Edits to a minibinder against a DUF4329 domain-containing protein

The target was a DUF4329 domain-containing protein from Rhodobacterales.

Target sequence: MRSILALLLVLAHPALAQHKKPEHAAAYYALREIQQRSVEESREYCGFIGYDSAGVLRTTPASPGTLASCTIKPAPRDWTVVASYHSHGGWTEQYDDEVPSPTDMYSDINSQTNGYVGTPGGRIWFFDWQRRVAVQLCGLGCLYQDPIFTTRGSRSVRDRYAFEQLLNRFGE

Starting binder: MTEEDAYEIVKRVLEEYGVEVSEDQIRELARLIIAKRGPYARHKLSRTVVKVIDNFLRNELGLDNPNGILLTIAKYLNEKLREQ

The predicted pose of the binder on its target:
Amino acid sequence: MRSILALLLVLAHPALAQHKKPEHAAAYYALREIQQRSVEESREYCGFIGYDSAGVLRTTPASPGTLASCTIKPAPRDWTVVASYHSHGGWTEQYDDEVPSPTDMYSDINSQTNGYVGTPGGRIWFFDWQRRVAVQLCGLGCLYQDPIFTTRGSRSVRDRYAFEQLLNRFGE
Amino acid sequence: MTEEDAYEIVKRVLEEYGVEVSEDQIRELARLIIAKRGPYARHKLSRTVVKVIDNFLRNELGLDNPNGILLTIAKYLNEKLREQ
Repeated sequence: MRSILALLLVLAHPALAQHKKPEHAAAYYALREIQQRSVEESREYCGFIGYDSAGVLRTTPASPGTLASCTIKPAPRDWTVVASYHSHGGWTEQYDDEVPSPTDMYSDINSQTNGYVGTPGGRIWFFDWQRRVAVQLCGLGCLYQDPIFTTRGSRSVRDRYAFEQLLNRFGE
Repeated sequence: MTEEDAYEIVKRVLEEYGVEVSEDQIRELARLIIAKRGPYARHKLSRTVVKVIDNFLRNELGLDNPNGILLTIAKYLNEKLREQ
């Protein structure tokens, strides 16, 4: 794929990405804006991605969360919400934050919206709620990476997971 | 790992941090941990379990900044999981 760079996610995945390129880009810039703060404060940040009444794709300002959760403030009523985004905070060896959690994916499915996750290692994940597939849009260091991040003692992380594969990874 | 294991770990950590808590509250958190625990590969807690602990510490026990307590509980639970 292209190239581009932290600045052009638009060419990442032919089958997935063609009509999703603006959504992926919106998620990238929203996550990039809050990633370092999320890491430094050890807390999630979260928001929505949607089309306003004029058909323009926008993101909501991120809401601050806790170590392991984040409640997204409602988007304006005249938006068509298509996705959410959230960051996983700082790195810890005590639990697996480098992939979307079962809770993240169930929330996306139940809300009928896609999900984007930024991880302590700086990865970005895209969860397609309709196809039930999580895809790593960009890898380690794509977003600001927690300085204490390490892969030592961690499970390997694949480029994509079917929903059931992530459930199995977490024993669900 | 048993509910009693989780009970003893939670009790130990809350005592270490000087948190006043009833035995019923310790038992309830231990029960939730076991109910939500999956066999995570190589004996790590899932984020689902961590979220349950975080929510309990903040909302049931009213702790303002429970991150240290939470991560210490997770550390001991992970150590116990590795013992099998």

All structures and outcomes were predicted by computation, and none was measured.

The first mutant carried D54S in helix 3 of the binder, where Asp54 hydrogen-bonded to target Thr66. The predicted interface was less stable, so the starting design remained the current lead. The mutant could not be placed reliably; serine may have been too short to keep the bond.

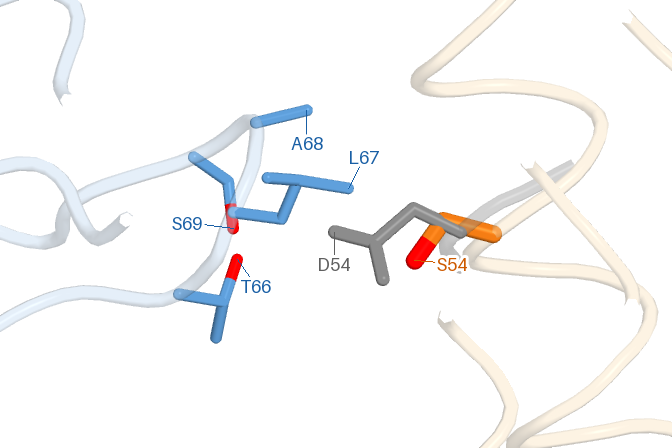
D54S near target Thr66 to Ser69, with the old side chain gray, the new one orange and target residues blue. Throughout, dashed lines are the polar contacts of just the one model drawn; the text follows the consensus of the predictions, so the two can differ.

Y40G removed a loop tyrosine that had no consistent contact with the target. The edit was computed to be binding-neutral and was set aside. Gly40 only grazed target Gly171, and the ring had apparently contributed little.

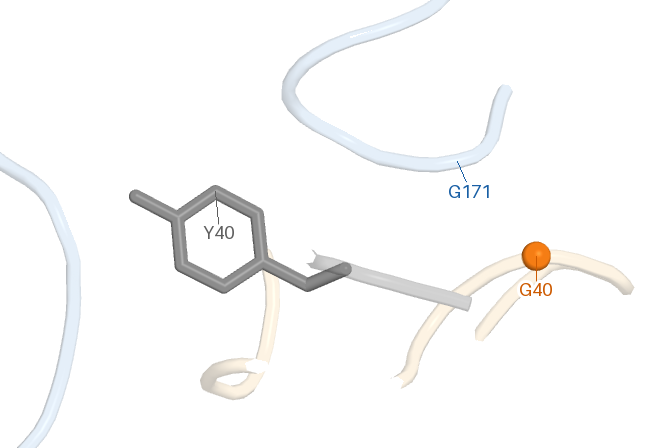
Y40G near target Gly171, with the old binder laid onto the new pose.

K75S altered helix 4, where Lys75 made a backbone hydrogen bond with target Gln94. The prediction was a loss for binding. No dependable pose emerged, and a backbone bond alone did not explain why the side chain mattered.

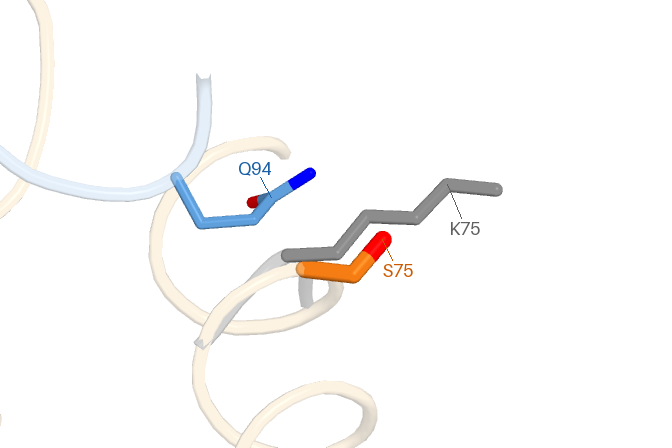
K75S beside target Gln94.

R47V and D54S were made together in helix 3. Asp54 bonded to target Thr66, while Arg47 formed salt bridges with target Glu44 and Asp97, bonded to the Leu67 backbone and lay against Ala68, His88 and Ser101. The mutant was modelled to engage far less strongly than the current lead, and its placement was uncertain. Losing the charge pairs was a likely cause, although R47V was never tested alone.

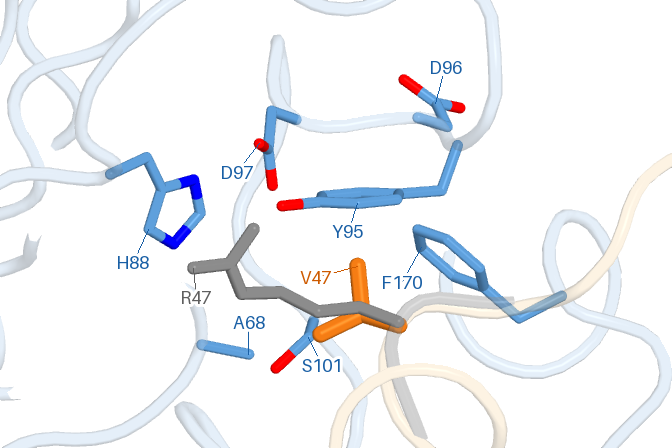
R47V laid onto the earlier pose, near target His88, Asp97 and Ser101.

R58K replaced a helix 3 arginine that rested against target Thr66. The modelled interface became less stable. No pose was trustworthy, but with the charge conserved, arginine's reach or flat guanidinium group may have mattered.

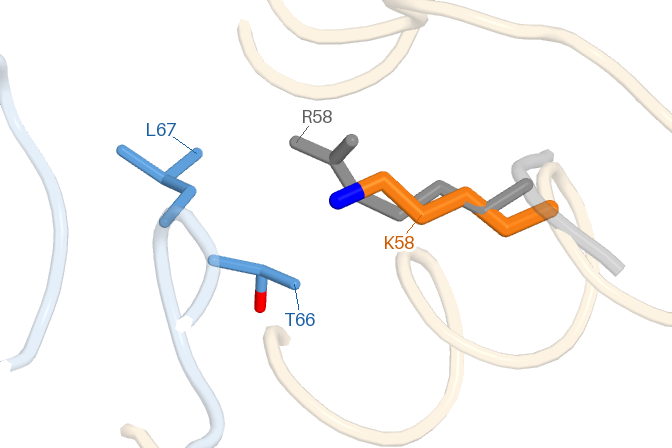
R58K near target Thr66 and Leu67.

K44N changed a loop lysine that hydrogen-bonded to the backbone of target Glu93. The edit was predicted to disfavor binding. Its contacts could not be assigned, though the shorter, neutral asparagine plausibly failed to reach that backbone.

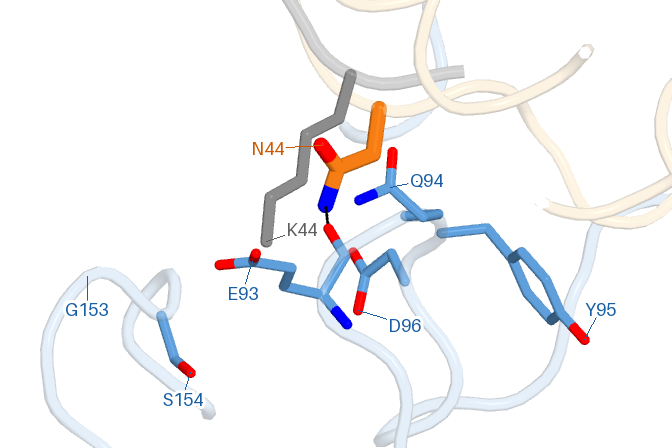
K44N near target Glu93 to Asp96.

The next mutant combined Y40Q, at the largely unengaged loop tyrosine, with K75T, at the backbone bond to target Gln94. The pair amounted to a computed loss and gave no reliable pose. The earlier single edits suggested position 75 as the cause, without establishing it.

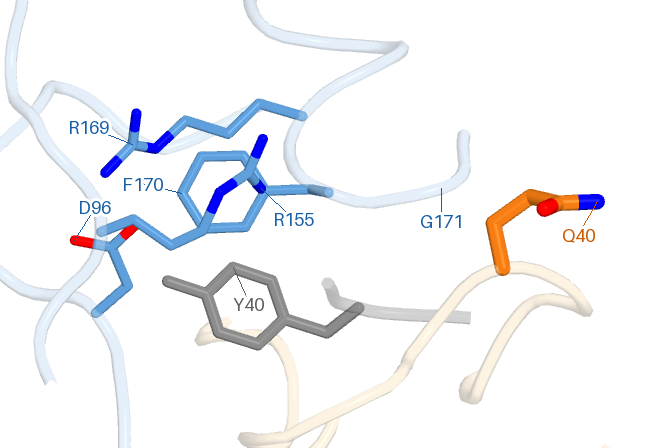
Y40Q laid onto the earlier pose, near target Arg169, Phe170 and Gly171.

T48D, again made on the starting design, replaced a helix 3 threonine that hydrogen-bonded to target Glu172. The mutant was predicted to engage more strongly and became the current lead. Asp48 bonded to target Ser101 and to both the side chain and backbone of Thr103, while binder Asp54 gained a bond to the target Ala68 backbone. A carboxylate readily accepts hydrogen bonds from hydroxyls and backbone amides, which probably outweighed repulsion from nearby Glu172.

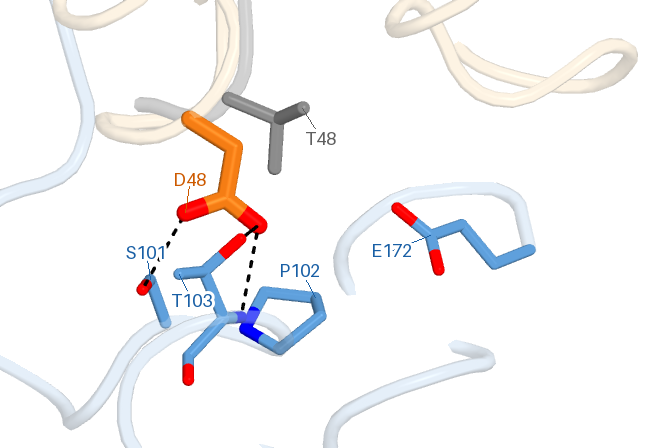
T48D among target Ser101, Pro102, Thr103 and Glu172.

L45F enlarged a loop leucine whose backbone paired with that of target Asp96. The computed interface was about as stable as before, and the edit was not kept. Phe45 retained that bond and leaned on target Tyr95, but contacts lost by binder Lys44, Asp54 and Lys75 may have cancelled the benefit.

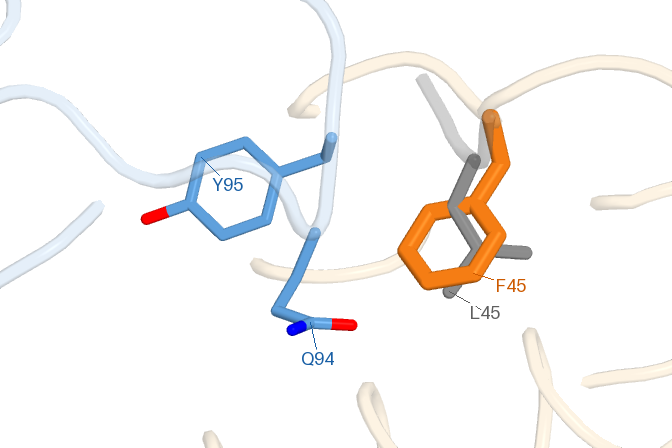
L45F beside target Gln94 and Tyr95.

L70I reshaped a helix 4 leucine lying against target Leu67. It favored binding in the model and was carried forward. Ile70 met the same partner, and binder Asp54 gained a hydrogen bond to the Leu67 backbone, suggesting that the altered branching let this target loop sit better.

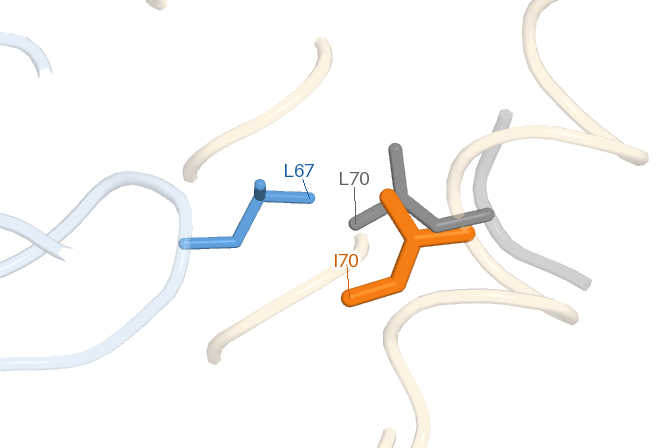
L70I against target Leu67.

L45I returned to the loop leucine paired with the target Asp96 backbone. It was a predicted gain and joined the current lead. Ile45 lost that bond and only brushed target Gln94 and Tyr95, so the contacts did not explain the result.

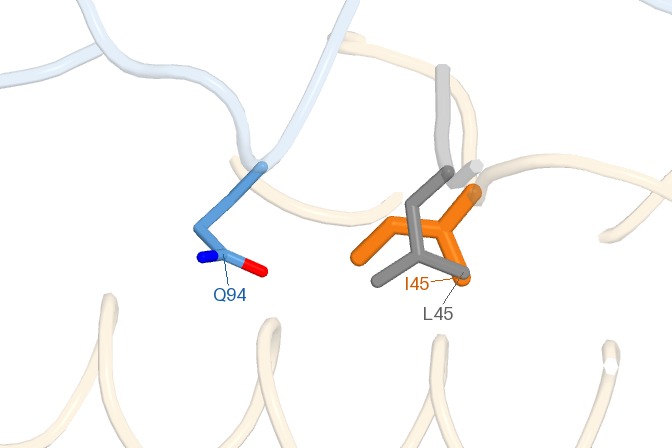
L45I near target Gln94.

N78Q lengthened a helix 4 asparagine that hydrogen-bonded to both the backbone and side chain of target Gln94. Predicted binding was far weaker than that of the current lead. Gln78 merely rested on Gln94 and bonded instead to the target Glu93 backbone, while binder Lys44 shifted from there to target Thr92. Binder Asp54 also lost its bond to target Leu67. One extra methylene apparently put the network out of register.

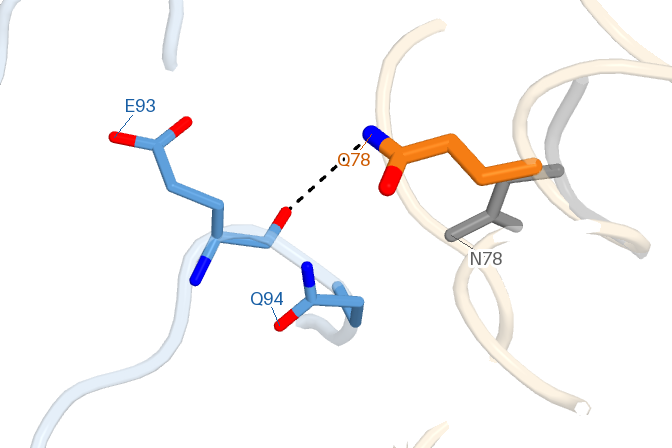
N78Q beside target Glu93 and Gln94.

A74D put a charge on helix 4, where alanine lightly touched target Gln94. The predicted interface was far less stable, with no credible pose. The carboxylate may have been shielded from water without finding a partner.

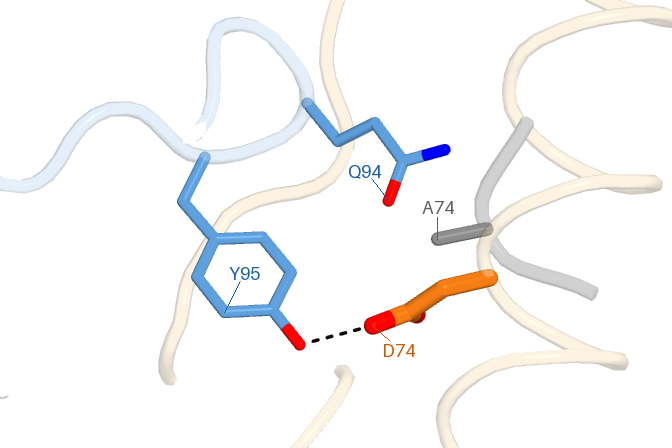
A74D near target Gln94 and Tyr95.

D48L replaced the aspartate bonded to target Ser101 and Thr103 with a hydrocarbon side chain of similar shape. The edit was computed to disfavor binding heavily. Leu48 scarcely reached Thr103, and binder Lys51 lost contacts with target Ser69 and Thr103. Both threonine and leucine had fared worse than aspartate, suggesting a need for a strong hydrogen-bond acceptor.

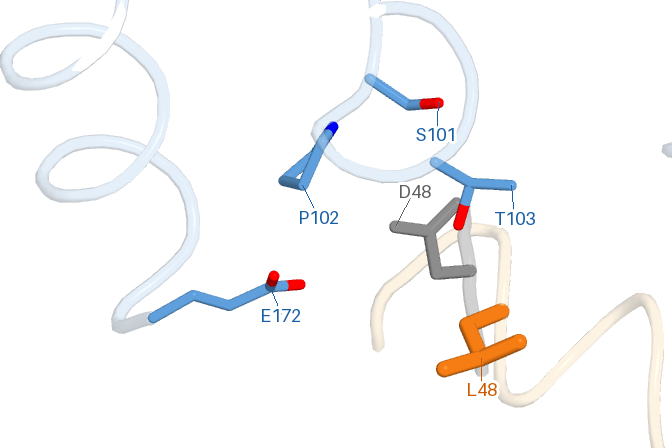
D48L among target Ser101, Pro102, Thr103 and Glu172.

A74V added nonpolar bulk to the alanine bordering target Gln94. This made little difference to predicted binding, and alanine stayed. Val74 skimmed target Gln94 and Tyr95, implying that aspartate had suffered more from charge than from size.

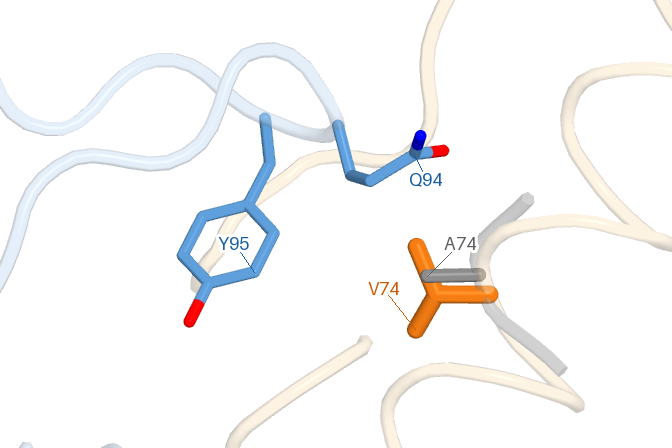
A74V near target Gln94 and Tyr95.

V50W enlarged a helix 3 valine seated against target Ala68 and Tyr95. The mutant engaged far less strongly in the model. Trp50 touched target Leu67, Gln94 and Tyr95, but binder Arg47, Lys51 and Asp54 all lost contacts, as though the indole had wedged the surfaces apart.

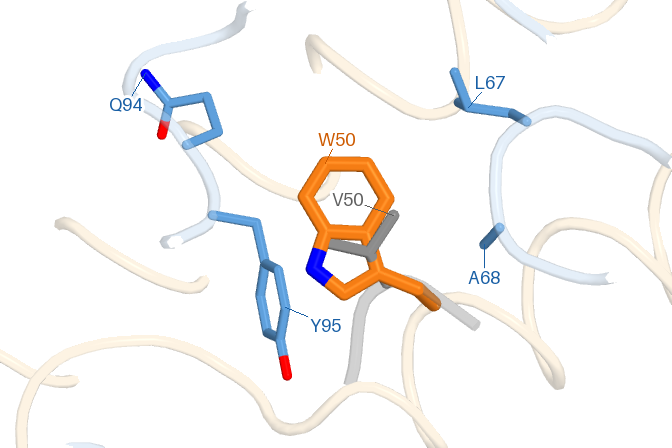
V50W among target Leu67, Ala68, Gln94 and Tyr95.

Y40G was then paired with N55V. By now Tyr40 lay against target Gly171 and shared a backbone hydrogen bond with it, while Asn55 in helix 3 grazed target Ser69. The predicted interface was more stable, and both edits entered the current lead. Gly40 kept the backbone bond, Val55 remained peripheral, and binder Lys51 lost contacts. These changes did not account for the gain, and neither edit could be credited alone.

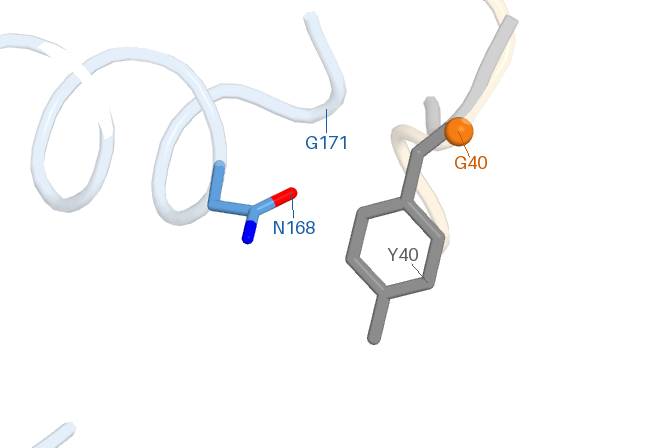
Y40G near target Asn168 and Gly171.

I70L restored leucine where isoleucine met target Leu67. Applied to the current lead, it was predicted to disfavor binding and was dropped. Leu70 still touched Leu67, while binder Arg47 traded contact with target Ser101 for Ala68. The repeated preference for isoleucine pointed to a subtle effect of shape.

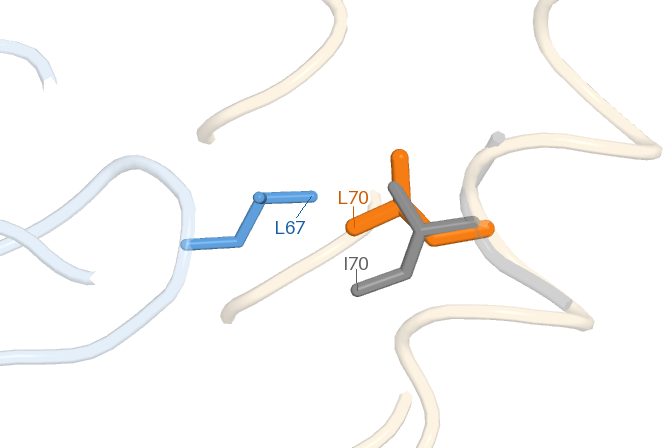
I70L against target Leu67.

The best design overall carried Y40G, L45I, T48D, N55V and L70I. It had a confidently modelled interface and was predicted to bind far better than the start.

Final binder: MTEEDAYEIVKRVLEEYGVEVSEDQIRELARLIIAKRGPGARHKISRDVVKVIDVFLRNELGLDNPNGIILTIAKYLNEKLREQ

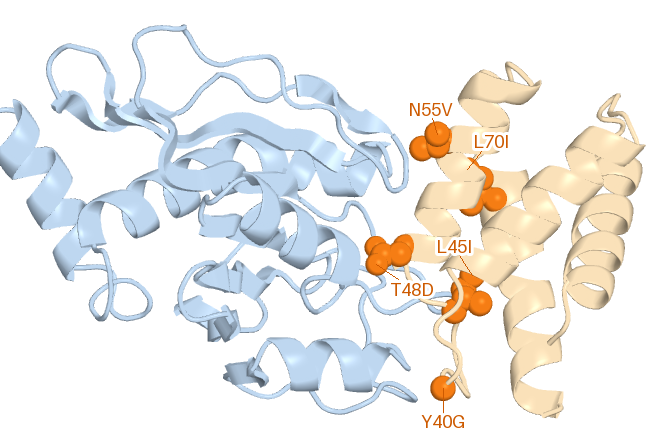
The final complex, with the target pale blue, the binder pale orange and side chains that differ from the start as orange spheres.

The predictions favored a binder that met this target's loop-rich surface with well-fitted polar groups. On helix 3, these were Arg47 for target Glu44 and Asp97, Asp48 for Ser101 and Thr103, Asp54 for Thr66 and the adjoining backbone, and Arg58 against Thr66. Along target Glu93 and Gln94, they favored lysines at binder positions 44 and 75 and the short amide of Asn78.

Among nonpolar binder residues, they favored a compact Val50 against target Tyr95, Ile70 against target Leu67 and, for unclear reasons, Ile45. Position 40 needed no side chain to pair with target Gly171. The changes to avoid, by these predictions, were shortening the charged contact residues, lengthening Asn78, and placing a bulky ring at 50, a hydrophobe at 48 or a negative charge at 74.